Mutating a minibinder against a DUF3795 domain-containing protein

The target is a DUF3795 domain-containing protein from a Bacteroidales bacterium.

Target sequence: MNSYSEILNKLGPCGLNCSKCFAFANGDIKELSSELKKSLGNFDIYAERFIELLNKPVFKKFPDFKVMLNHFATVKCKGCRNDECKLFSACKVKQCSKDHNVDFCFQCAEFPCNKHGFDEHLAKRWITIQNKMEDNGVEVYYNEIRDLPRY

Starting binder sequence: VDLFAQARGSVAGLARAILAATPEDRRAAREARARVPKSGLSPEERELRRVGKILLSRLGRLDARHYV

Every structure and outcome here is a computed prediction, and none is a measurement.

Problem: How does a candidate with R33H, K38I, G52E and K53R fare? Binder R33 touches target Q107, K38 meets target E134, K53 forms a salt bridge with that glutamate, and G52 has no steady partner.

Solution: The modelled interaction gets much weaker. No reliable pose emerges, so the loss cannot be traced to one mutation.

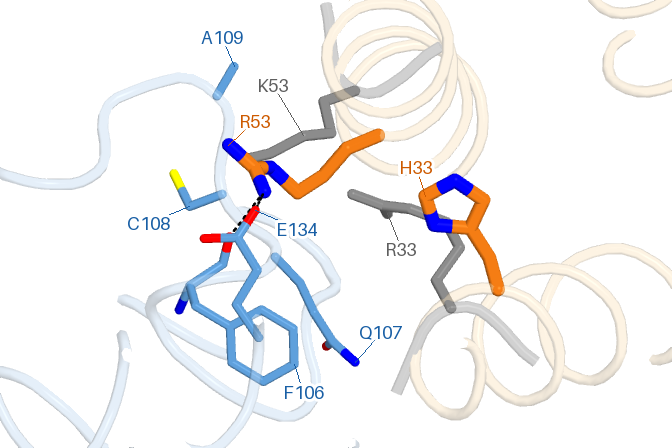
K53R and R33H near target Q107 and E134, with old side chains gray, new ones orange and target residues blue. These views use one predicted model apiece and draw its polar contacts as dashes; the discussion ignores those that don't recur across predictions.

Problem: What about R30Q, A34F and K53T? Binder R30 pairs with target D103, K53 with target E134, and A34 nestles against target Y4, F104 and V138.

Solution: By the model, this candidate is far less likely to bind. Its placement is uncertain, but phenylalanine may crowd a site that fits alanine.

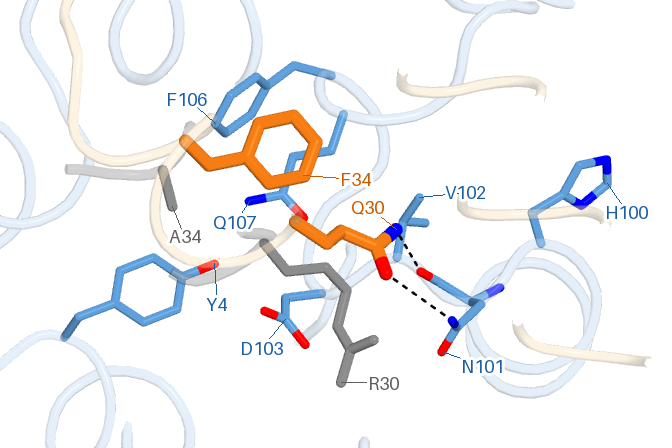
A34F and R30Q near target Y4, D103 and Q107.

Problem: What follows from R30F, E31D and A34E in the binder's third helix? R30 reaches target N101 through D103, while E31 and A34 lean on target Y4.

Solution: Predicted binding weakens, with no dependable pose. Glutamate at binder position 34 may be costly, since largely nonpolar surroundings compensate poorly for a charge.

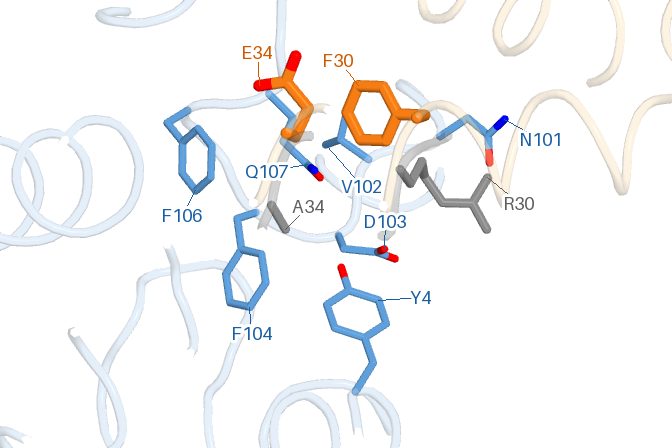
R30F and A34E, overlaid on the earlier pose, near target Y4, D103 and F104.

Problem: How do R30I, E31L and K38E perform? The original residues contact target D103, Y4 and E134, respectively.

Solution: The modelled interaction is much weaker. New contacts are unresolved, though the introduced glutamate could be repelled by acidic target E134 and D135.

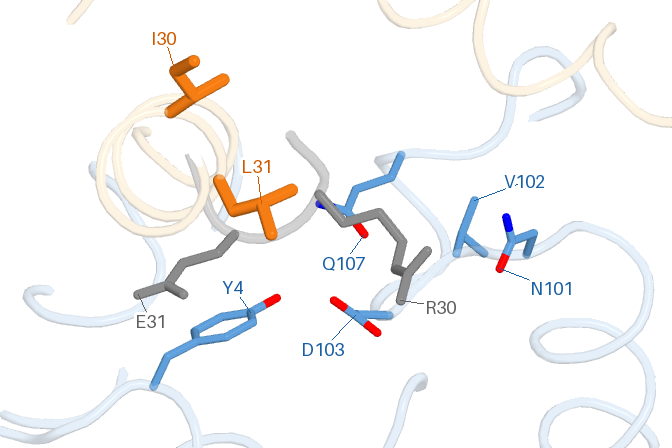
R30I and E31L, overlaid on the earlier pose, near target Y4 and D103.

Problem: What if the same binder residues, beside target D103, Y4 and E134, undergo R30P, E31F and K38R?

Solution: Binding becomes far less likely in the model, which cannot place the binder confidently. Proline lacks a backbone hydrogen-bond donor and may disrupt the third helix.

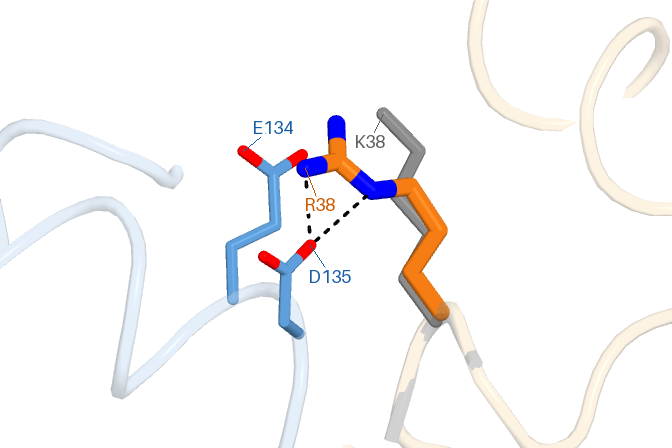
K38R beside target E134 and D135.

Problem: What do R30Y, E31F, P37Q and S39R do? The first two positions face target D103 and Y4. In the following binder loop, P37 rests on target N136 and S39 hydrogen-bonds to the backbone of target D135.

Solution: The predicted interaction weakens sharply. Without a trustworthy pose, the effects on helix and loop cannot be separated.

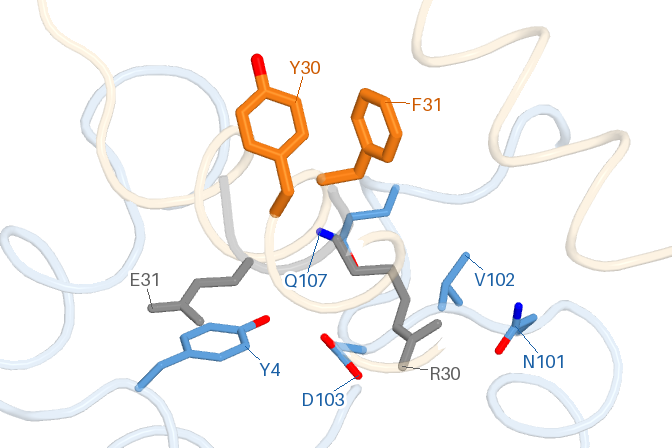
R30Y and E31F, overlaid on the earlier pose, near target Y4 and D103.

Problem: How does E31Q with R33A and K53R compare? Binder E31 touches target Y4, while R33 and K53 hydrogen-bond to the target backbone at Q107 and F106.

Solution: The model rates it less likely to bind and leaves its contacts unsettled. Arginine keeps lysine's charge, but its broader tip might fit poorly at binder position 53.

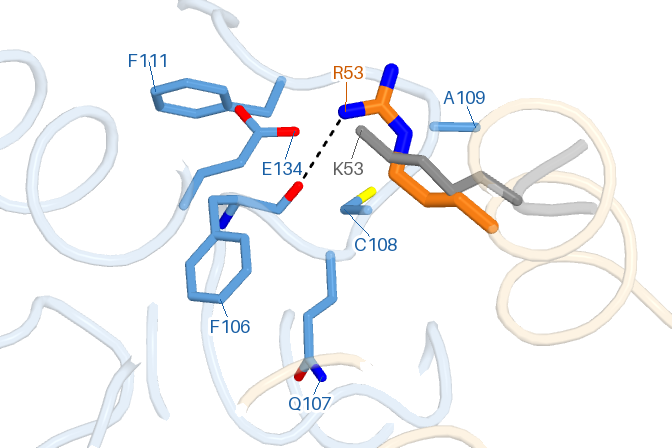
K53R near target F106, Q107 and E134.

Problem: What comes of E31S, A34I, R35Q and V68D? The first three positions surround target Y4, R35 also pairs with target E139, and V68 makes no lasting contact.

Solution: Modelled binding is far weaker, with no clear arrangement. Extra bulk at binder position 34 and lost charge at 35 are both plausible causes.

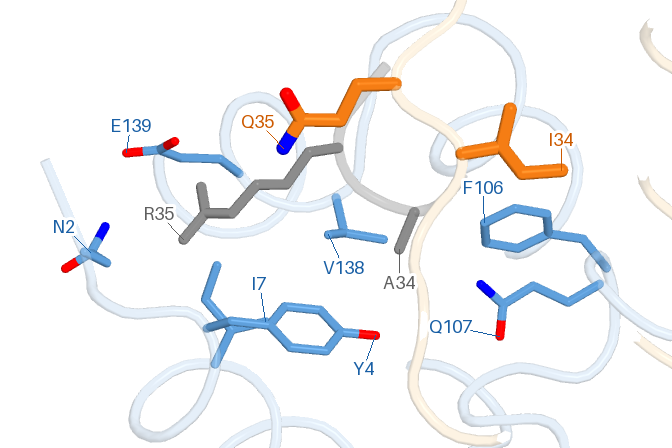
A34I and R35Q, overlaid on the earlier pose, near target Y4, V138 and E139.

Problem: What happens with R30N, R61N and H66S? Binder R30 and R61 form salt bridges with target D103 and E110, while H66 has no regular partner.

Solution: The modelled interaction is about unchanged, so the starting design remains the incumbent. Both bridges vanish, but binder N30 hydrogen-bonds to the backbone of target N101 and keeps its own backbone bond to target Q107. Binder R26 also settles against target N101. The two bridges appear dispensable or compensated here.

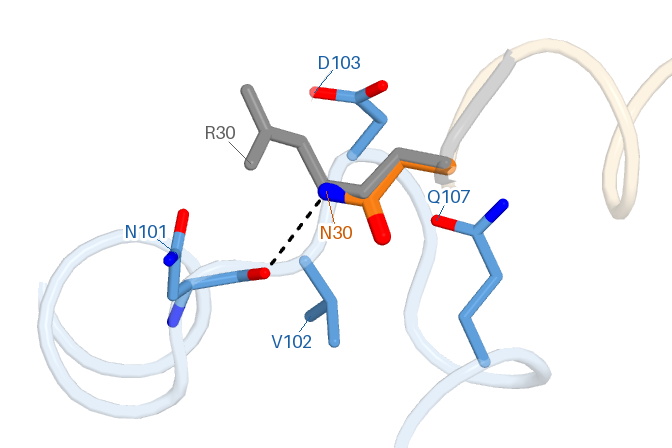
R30N near target N101, D103 and Q107.

Problem: Where do R30H, E31R and G60S lead? Binder R30 pairs with target D103, E31 lies against target Y4, and G60, in the fourth helix, has no stable contact.

Solution: The modelled interaction gets stronger, and all three mutations carry forward in a new incumbent. Binder H30 packs against and hydrogen-bonds to target Q107. R31 keeps touching target Y4 and takes over the bridge to target D103. Binder S60 and R27 both engage target N101, although A34 and R35 shed some contacts. Swapping an acid for a base near target D103 probably helps, but no mutation is tested alone.

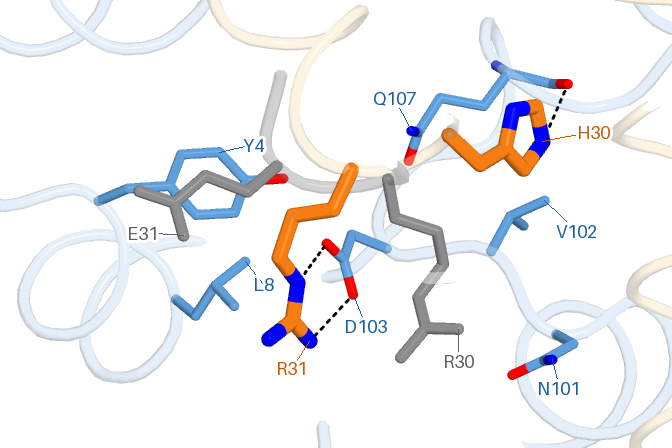
R30H and E31R near target Y4, D103 and Q107.

Problem: How does this incumbent respond to H30N, R31K and S60D? The outgoing residues engage target Q107, D103 and N101, respectively.

Solution: It becomes much less likely to bind, by the model. The pose is uncertain, but lysine may reach target D103 less well, or aspartate may clash electrostatically with nearby target acids.

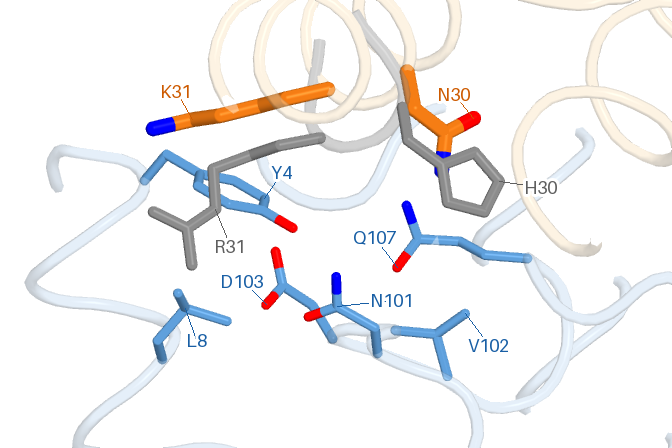
R31K and H30N, overlaid on the earlier pose, near target D103 and Q107.

Problem: What about R35E, K38A, I54K and A64I? Binder R35 pairs with target E139, K38 bonds to the target backbone at E134 and D135, I54 grazes target A109, and A64 touches target N101.

Solution: Predicted binding falls steeply, and no convincing complex forms. Reversing the charge facing target E139 could turn attraction into repulsion.

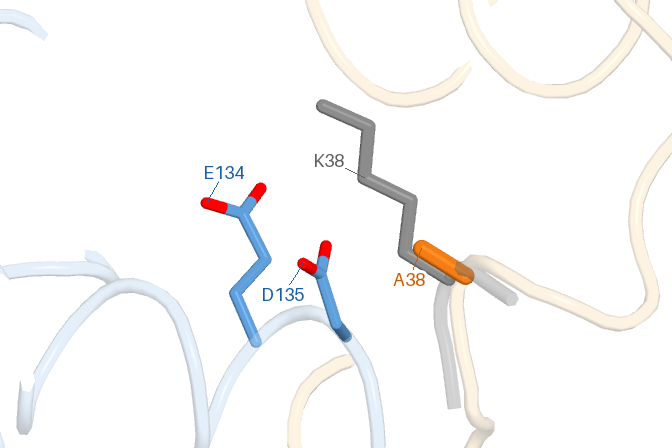
K38A beside target E134 and D135.

Problem: What do R31E, K38I and K53R bring? Binder R31 bridges to target D103, K38 lies along target E134, and K53 contacts target F106 and Q107.

Solution: The result is a much weaker modelled interaction of uncertain geometry. Restoring an acid near target D103 may contribute, though the starting design accommodates one there.

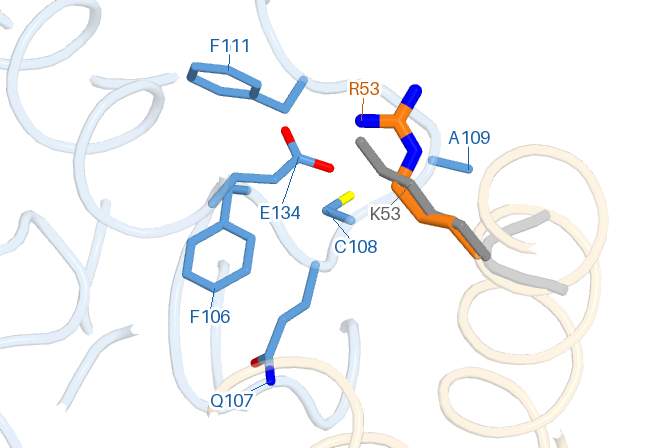
K53R near target F106, Q107 and E134.

Problem: How do H30R, R31E, S60D and R61A fare? In order, the incumbent's residues contact target Q107, D103, N101 and E110.

Solution: The model finds binding far less likely and offers no firm pose. Binder positions 30 and 31 merely revert, and an earlier candidate tolerates losing R61, so suspicion falls on S60D or the combination.

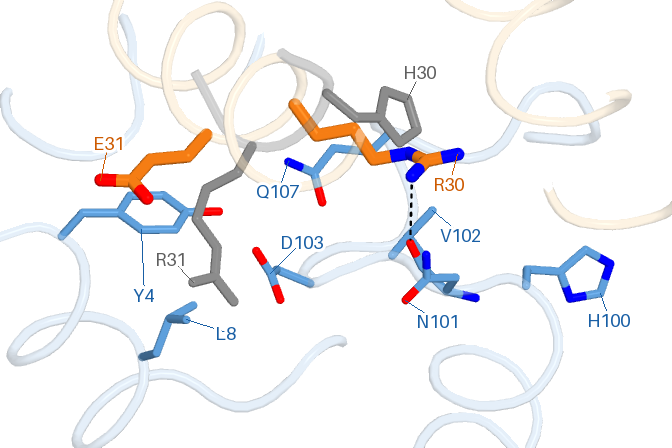
H30R and R31E near target Y4, D103 and Q107.

Problem: What results from R27L, R31E, S60K and R61K? Binder R27 and R31 both pair with target D103, S60 touches target N101, and R61 reaches target H100 and E110.

Solution: Computed binding weakens greatly. The new contacts are unknown, but removing both positive partners of target D103 is a plausible cause.

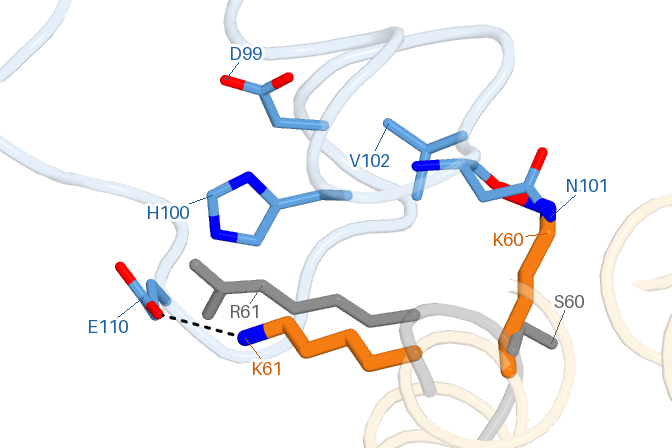
R61K and S60K near target H100, N101 and E110.

Problem: What changes with H30N, K38I and A64V? Binder H30 lies against target Q107, K38 bonds to the target backbone at E134 and D135, and A64 rests on target N101.

Solution: The modelled interaction gets weaker. Binder I38 preserves the backbone bonds, but N30 retains only its backbone link to target Q107, and V64 loses contact. Binder R27 also loosens its hold on target N101. These losses seem to outweigh new packing by binder R33 and K53.

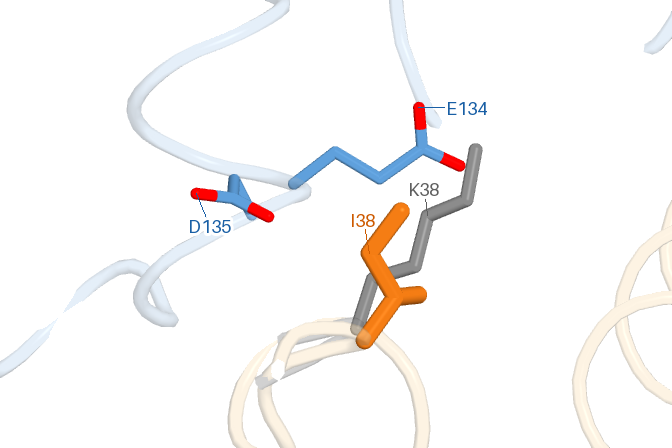
K38I beside target E134 and D135.

Problem: How do D25E, A32R, R33Y and R49W perform? In the incumbent, D25, A32 and R33 have no steady target partner, and R49 only brushes target E134.

Solution: The modelled interaction gets much stronger, and all four mutations are kept. Binder Y33 packs against target F106 and E134 and hydrogen-bonds to the latter, while K38 and S39 give up some contacts. Tyrosine offers a ring for packing and a hydroxyl for the glutamate, making it the likeliest contributor. The other new residues make no lasting contact, but could help indirectly.

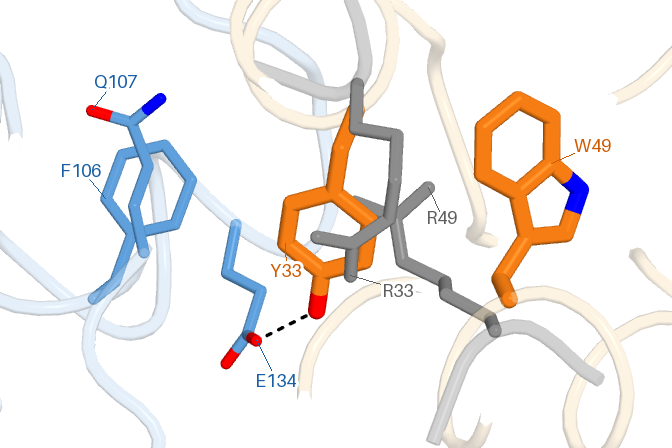
R33Y and R49W near target F106, Q107 and E134.

This last candidate is the best overall and is predicted to be far more likely to bind than the start. It carries D25E, R30H, E31R, A32R, R33Y, R49W and G60S.

Final binder sequence: VDLFAQARGSVAGLARAILAATPEERRAAHRRYARVPKSGLSPEERELWRVGKILLSRLSRLDARHYV

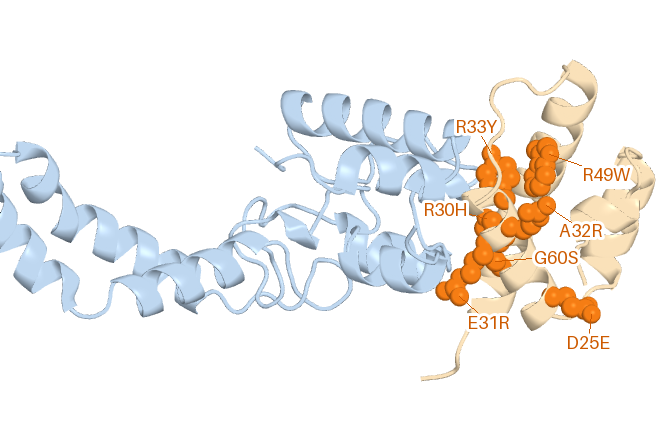
The final complex, with the target pale blue, the binder pale orange and side chains that differ from the start as orange spheres.

The predictions favor a third helix that meets target acids with arginines: binder R27 and R31 for target D103, and R35 for target E139. Among these sit histidine at 30 against target Q107, tyrosine at 33 against target F106 and E134, and a small alanine at 34 beside target Y4. Binder loop residues 38 and 39 hydrogen-bond to the target backbone. On the fourth helix, the favored residues are lysine at 53 for target F106 and E134, serine at 57 for target A109, and small S60 and A64 for target N101. Binder R61 pairs with target E110 but appears replaceable.

The predictions disfavor larger residues at binder position 34, charge at 60, a return to glutamate at 31, and replacement of R35, K38 or K53. Because every candidate combines mutations, these preferences remain inferences.